The target is a virulence RhuM family protein from Enterobacterales, possibly just one domain of it.

Target sequence: MEDKYLTQSPAGEFIMFASGDGKVRVECRFESNTLWLSQGMICELYGKAKATISEHIKNIFADGELEENSVVRFYRTTASDGKNYQIQYFSLPLILAVGYRVRSPRGTQFRQWATQTLQAYLIKGFVMANDTLKNPPG

Starting nanobody, numbered sequentially along the chain: QVQLQESGGGLVQAGGSLRLSCAASGSVNSDYIMGWYRQAPGKQRELVAVIYKGVTNYADSVKGRFTISRDNAKNTVYLQMDSLRPEDTAVYYCNASNTDGDPTDYWGQGTQVTVSS

The two are predicted to dock like this:
Amino acid sequence: MEDKYLTQSPAGEFIMFASGDGKVRVECRFESNTLWLSQGMICELYGKAKATISEHIKNIFADGELEENSVVRFYRTTASDGKNYQIQYFSLPLILAVGYRVRSPRGTQFRQWATQTLQAYLIKGFVMANDTLKNPPG
Amino acid sequence: QVQLQESGGGLVQAGGSLRLSCAASGSVNSDYIMGWYRQAPGKQRELVAVIYKGVTNYADSVKGRFTISRDNAKNTVYLQMDSLRPEDTAVYYCNASNTDGDPTDYWGQGTQVTVSS
């Protein structure tokens, strides 16, 4: 069971979200300066059934709130059986839009955590770049 | 069971075009993520393009040159390959994946594309 949620792909970085009550731990793919989750991970994050999450995702696109090609990607994920599967992932704008519609307290926690985590990542990258400029070889 | 049959491969000069087709068995439906992969000699198989319910993703190396499309009435996925280059030479494989319930992952036998300079 746990092995289905672990990705050992060299193709990406992963950041762990843990809820304040300790009931939810979700491994978020970090790519293109944002976070990506599969639908199953979104269900786990918000504690909602697959059908509920799927309906909200459909409505978000039907209402024109988000454009599908901007927030949907596909990544191959190695499962516990050792086989590689193509899995649909959703970016942070979609994840947050779902959270708003289900009005889950976990939506607020996830948003706050994501904001802090992405800000810290961007600041760390900026500091490293500035150190290179301040200390040129020679 | 899912059965995939590729066609449309062949020899073409650089700058030319080919259209690959992947005919899927009737058990494939709109819930399958369909894609094209390729494998050149001595290299790992790599993603070329994916389509799912109108959403498409492409490898950076083929963006702007290749177009994936899906005809649900014919249960067929296409890869239009334009502006072909020698580095596009590979065996191209059709893939069908379904993550509803237990994950499934099916591959065709592949079709050879050879681009001469």
């Amino acid at each position: 069971m746990e092995d289905k949620y672990l990705t050992q792909s060299p193709a990406g970085e992963f950041i762990m979200f843990a809820s304040g009550d300790g009931k939810v731990r979700v491994e978020c793919r970090f790519e293109s300066n944002t976070l990506w989750l599969s639908q199953g991970m979104i269900c786990e994050l918000y504690g909602k059934a697959k059908a509920t999450i799927s309906e909200h995702i459909k409505n978000i696109f039907a209402d024109g709130e988000l454009e599908e090609n901007s927030v949907v990607r596909f990544y191959r994920t190695t499962a516990s059986d050792g086989k590689n599967y193509q899995i649909q992932y959703f970016s942070l704008p979609l994840i947050l839009a779902v959270g708003y519609r289900v009005r889950s307290p976990r939506g607020t926690q996830f948003r706050q955590w994501a904001t802090q985590t992405l800000q810290a990542y961007l600041i760390k990258g900026f500091v490293m770049a500035n150190d290179t400029l301040k200390n040129p070889p020679g | 069971q899912v059965q995939l049959q590729e066609s449309g491969g062949g020899l073409v000069q650089a700058g030319g075009s080919l259209r690959l087709s992947c005919a899927a068995s009737g058990s494939v439906n709109s819930d399958y993520i369909m894609g094209w992969y390729r494998q050149a000699p001595g290299k790992q198989r790599e993603l070329v393009a994916v389509i799912y319910k109108g959403v498409t993703n492409y490898a950076d190396s083929v963006k702007g040159r290749f177009t994936i499309s899906r005809d649900n009435a014919k249960n067929t996925v296409y890869l239009q390959m334009d502006s072909l280059r020698p580095e596009d030479t590979a065996v191209y494989y059709c893939n069908a994946s379904n993550t509803d319930g237990d994950p499934t992952d099916y591959w065709g036998q592949g079709t050879q594309v050879t681009v001469s300079s």

The structures and binding effects below may be plausible, but all were computed and none measured.

Variant N57Q/P103M had higher predicted affinity than the starting nanobody and became the parent. In CDR2, Q57 kept asparagine's packing on target F74 and its hydrogen bond to that residue's backbone. In CDR3, P103 had packed only on target Y85, whereas the longer, flexible methionine also reached K4 and L6 and made a backbone hydrogen bond to K4. That reach may explain the gain, though neither mutation was tested alone.

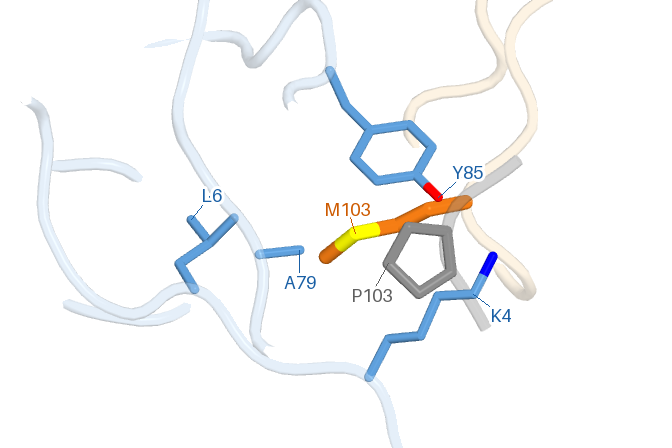
P103M beside target K4, L6, A79 and Y85, with the old side chain in gray, the new one in orange and target residues in blue. The close-ups each come from a single predicted structure, whose polar contacts are dashed; the description keeps to bonds found in a majority of the models.

With the parent as the baseline, G54Y/Q57P sharply lowered predicted affinity, and no reliable pose emerged. G54 in CDR2 had only grazed target N69, and a tyrosine may not fit there. Proline at 57 also removes the amide side chain beside target F74 and constrains the backbone, so either could be responsible.

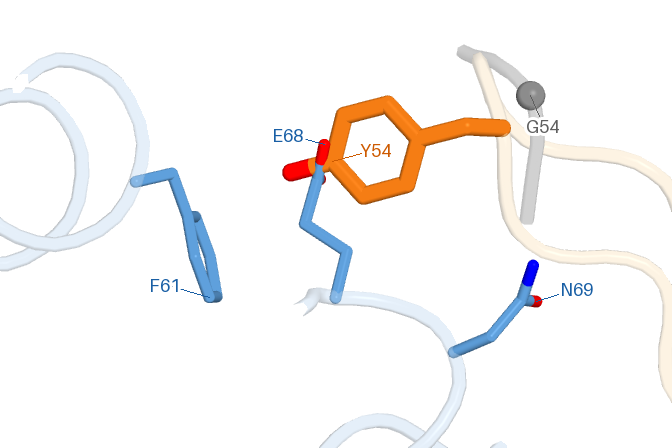
G54Y overlaid on the parent's pose, near target F61, E68 and N69.

D100R/D105N seemed to diminish affinity greatly in the model, leaving the binding mode uncertain. Both mutations remove negative charge from CDR3, where D105 had formed a salt bridge with target R76 and packed on Y85, and D100 had brushed target K50. A more positive loop probably suits these basic neighbors poorly.

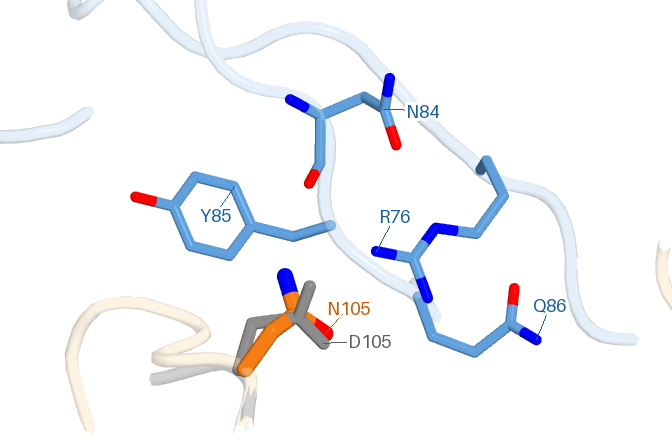
D105N overlaid on the parent's pose, near target R76, N84, Y85 and Q86.

The binder bearing V55Y/Q57I was predicted to engage the target far less tightly than the parent, with no dependable pose. V55 in CDR2 had nestled against target E68, V72 and F74, where a ring may be too large. Isoleucine at 57, meanwhile, has no polar group to offer the backbone of target F74.

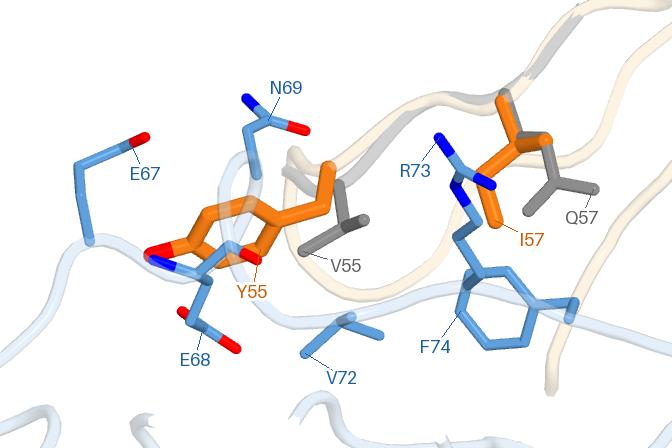
V55Y/Q57I overlaid on the parent's pose, near target E67, E68, N69, V72, R73 and F74.

The Y52K/T104V variant was a better predicted binder than the parent and replaced it. Y52 in CDR2 had packed on target F74 and Q88. Lysine, with its greasy stem and polar tip, kept the F74 contact and hydrogen-bonded to Q88. Position 104 in CDR3 hardly met target Y85 with either residue, and the binder's M103 lost target L6. The new hydrogen bond is the likeliest benefit, but it was not isolated.

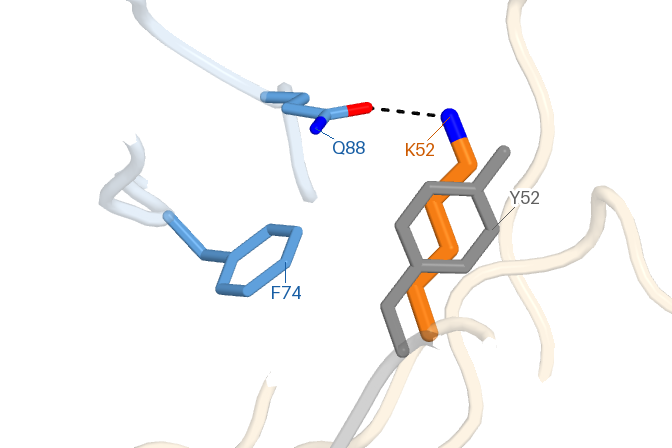
Y52K beside target F74 and Q88.

After N95A, the binder was expected to bind much more loosely, and it could not be placed with confidence. N95 in CDR3 had made only marginal contact with target R76 and Q86, which does not explain so large a loss. Its amide may support the polar network there or the shape of the loop.

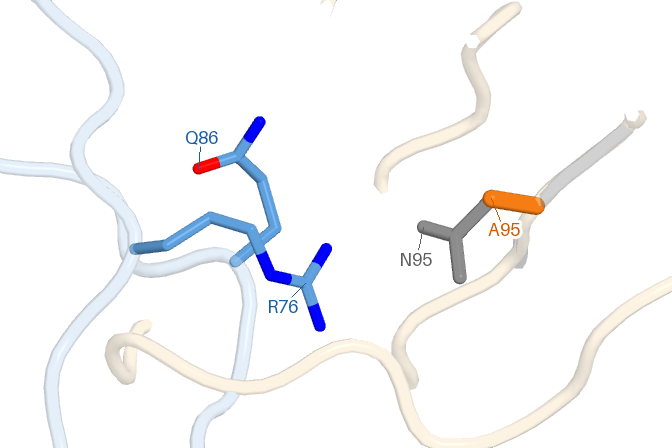
N95A overlaid on the parent's pose, near target R76 and Q86.

Variant I33L/K52L had lower predicted affinity than the parent. I33 in CDR1 had packed on target F74, Q86 and I87, but the differently branched leucine missed I87. L52 stayed on F74 but could not hydrogen-bond to Q88. The binder's framework Y37 also lost target R76, and its S97 stopped packing on Q86. A new backbone hydrogen bond from G54 to target N69 apparently did not compensate.

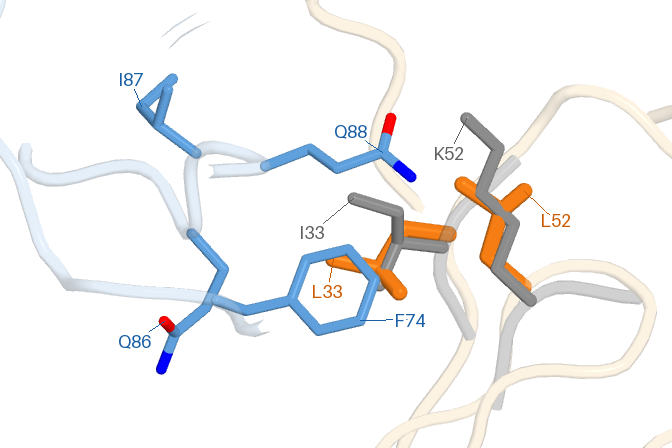
I33L/K52L beside target F74, Q86, I87 and Q88.

Against the same baseline, K52D/S97D lowered predicted affinity steeply and gave no trustworthy pose. Aspartate at 52 is probably too short to span target F74 and Q88 as lysine had. S97 in CDR3 had packed on target Q86 and hydrogen-bonded to its backbone, a close fit where burying a charge could be costly.

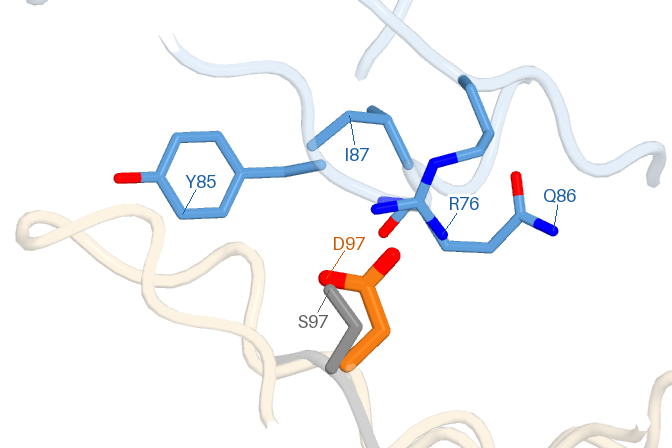
S97D overlaid on the parent's pose, near target R76, Y85, Q86 and I87.

Q57H seemed to diminish affinity in the model. Glutamine had both packed on target F74 and hydrogen-bonded to its backbone, while histidine scarcely reached it. The binder's M103 regained target L6, but that was not enough. This single mutation suggests that 57 needs an amide's geometry, since a polar ring did not substitute.

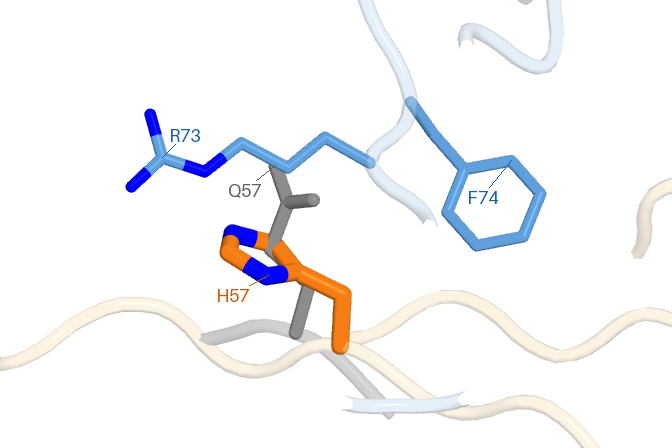
Q57H beside target R73 and F74.

The binder bearing M103L was predicted to engage the target about as tightly as the parent, which was retained. Methionine was by then resting on target A79 and Y85. Leucine kept Y85, traded A79 for K4 and L6, and made a backbone hydrogen bond to K4. This patch appears to accept either hydrophobic shape.

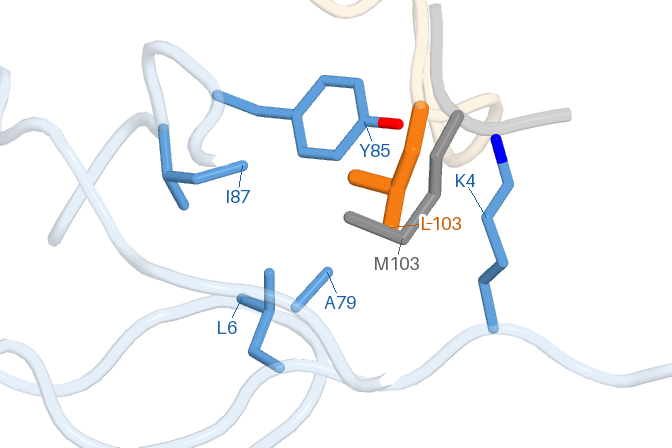
M103L beside target K4, L6, A79, Y85 and I87.

The I33H/K52T variant was a worse predicted binder than the parent. Both new residues touched only target F74, so 33 lost Q86 and I87, and 52 lost its hydrogen bond to Q88. The binder's S97 also stopped packing on target Q86, as did M103 on A79. As with the leucine pair, holding F74 alone seemed insufficient.

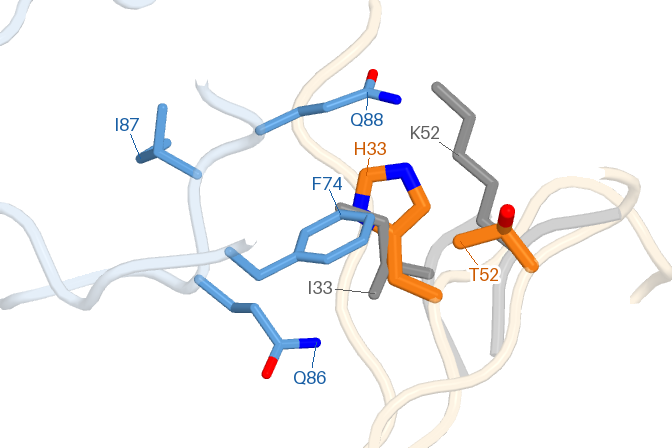
I33H/K52T beside target F74, Q86, I87 and Q88.

After T99Y, the binder was expected to bind more tightly, and this variant became the parent. T99 in CDR3 had packed on target I87 and made a backbone hydrogen bond to K50. Tyrosine kept I87 and added K4, L6, A79 and Y85. Its backbone now bonded to K4, and its hydroxyl to the backbone of Y5. The binder's M103 gave up A79 but gained a backbone hydrogen bond to Y85. The ring probably fills a largely hydrophobic space that threonine was too small to occupy.

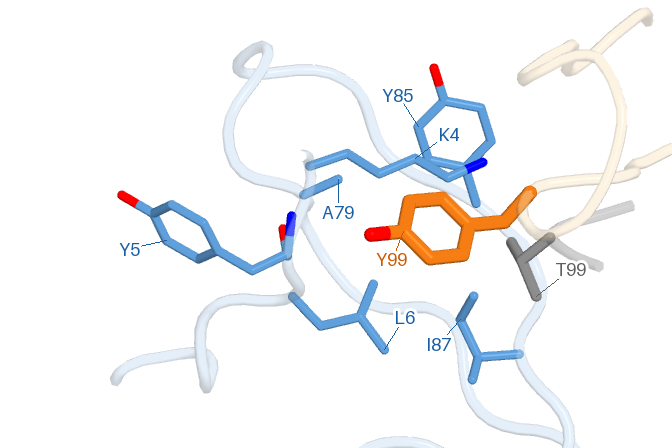
T99Y beside target K4, Y5, L6, A79, Y85 and I87.

Variant S97G/D105N had lower predicted affinity than the new parent. Glycine lost serine's hold on target Q86. N105 still packed on Y85 but exchanged the R76 salt bridge for a hydrogen bond to the backbone of N84. The binder's Y37 and N95 also lost their hydrogen bonds to R76, and Y99 lost its bond to K4. New contacts from binder R45, L47 and K52 did not offset this, suggesting that the original network around target R76 and Q86 matters.

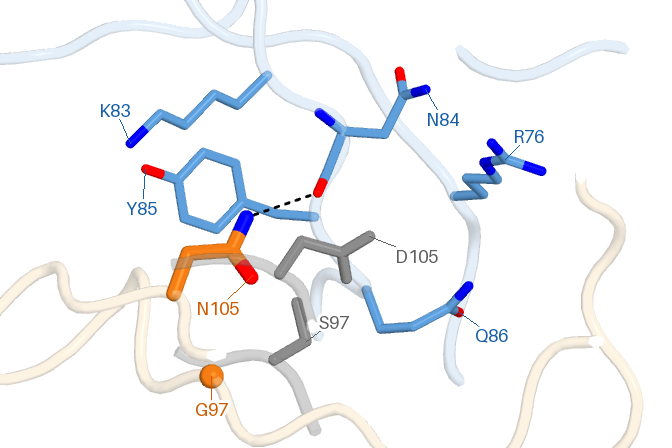
S97G/D105N beside target R76, K83, N84, Y85 and Q86.

Relative to the parent, S97W/Y99F lowered predicted affinity drastically, with no convincing pose. Tryptophan likely crowds the spot where serine sat against target Q86. Phenylalanine keeps the ring at 99 but lacks the hydroxyl that reached target Y5. The pairing leaves the cost of that hydroxyl unknown.

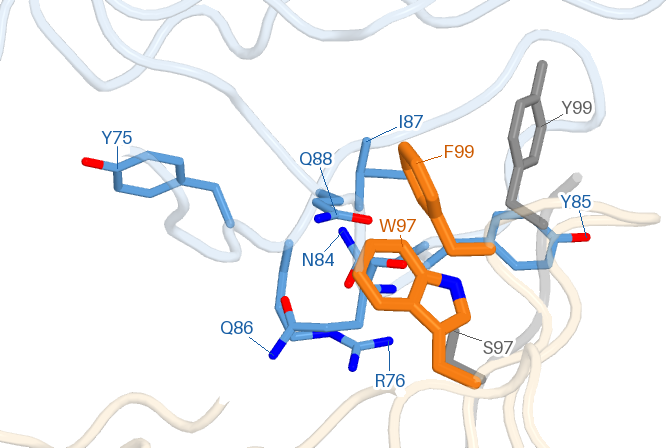
S97W/Y99F overlaid on the parent's pose, near target Y75, R76, N84, Y85, Q86, I87 and Q88.

I33H/Y99L seemed to diminish affinity severely in the model, and the pose was unresolved. Histidine at 33 had already featured in a variant predicted to be weaker. Leucine at 99 lacks tyrosine's hydroxyl and broad face, so the pair may have loosened two grips around target I87 at once.

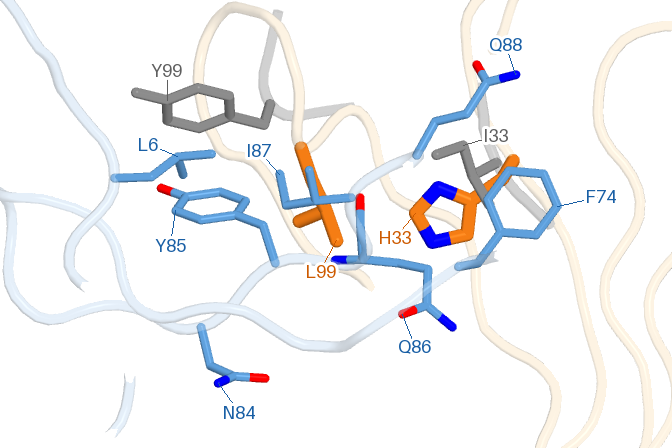
I33H/Y99L overlaid on the parent's pose, near target L6, F74, N84, Y85, Q86, I87 and Q88.

The binder bearing D100R was predicted to engage the target far less tightly than the parent, without a credible pose. D100 had made a backbone hydrogen bond to target K4, which arginine could in principle keep. Repulsion from that lysine or a distorted loop is therefore a more plausible cause. This mutation may also have contributed to the earlier D100R/D105N result.

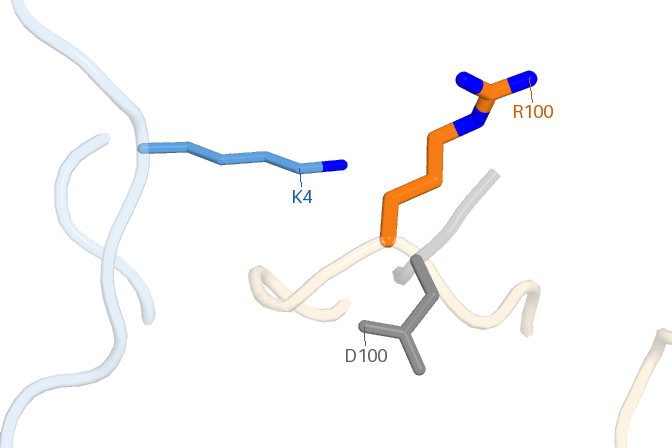
D100R overlaid on the parent's pose, near target K4.

The best design overall carried Y52K/N57Q/T99Y/P103M/T104V. It was predicted to bind far better than the starting nanobody, with moderate confidence in the modelled interface.

Final sequence: QVQLQESGGGLVQAGGSLRLSCAASGSVNSDYIMGWYRQAPGKQRELVAVIKKGVTQYADSVKGRFTISRDNAKNTVYLQMDSLRPEDTAVYYCNASNYDGDMVDYWGQGTQVTVSS

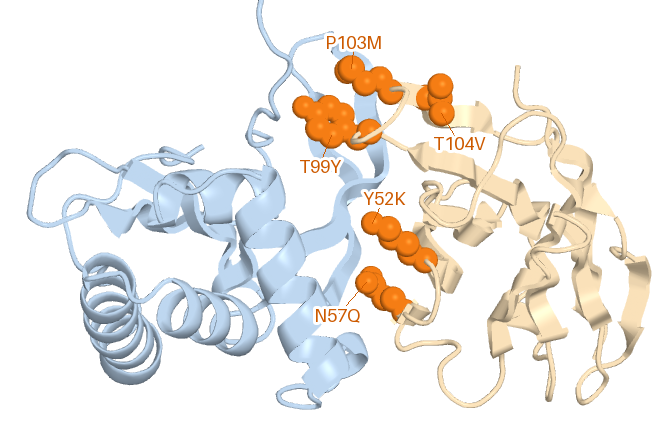
The final complex, with the target in pale blue, the binder in pale orange and side chains that differ from the start as orange spheres.

The predictions favor a binder that covers three patches on this target. Around target F74, they favor aliphatic packing from I33, V50 and V55, an amide at 57 to bond with the backbone, and a long, polar-tipped residue such as lysine at 52 to reach Q88. Around target R76 and Q86, they favor a polar network of Y37, N95, a small serine at 97 and an acidic D105. At the patch formed by target K4, L6, A79, Y85 and I87, they favor tyrosine at 99, supported by methionine or leucine at 103.

The clearest things to avoid, each tested singly, are histidine at 57, alanine at 95 and arginine at 100. Paired mutations also argue, less directly, against bulk at 54, 55 or 97, replacing I33 or K52, and giving up the salt bridge to target R76.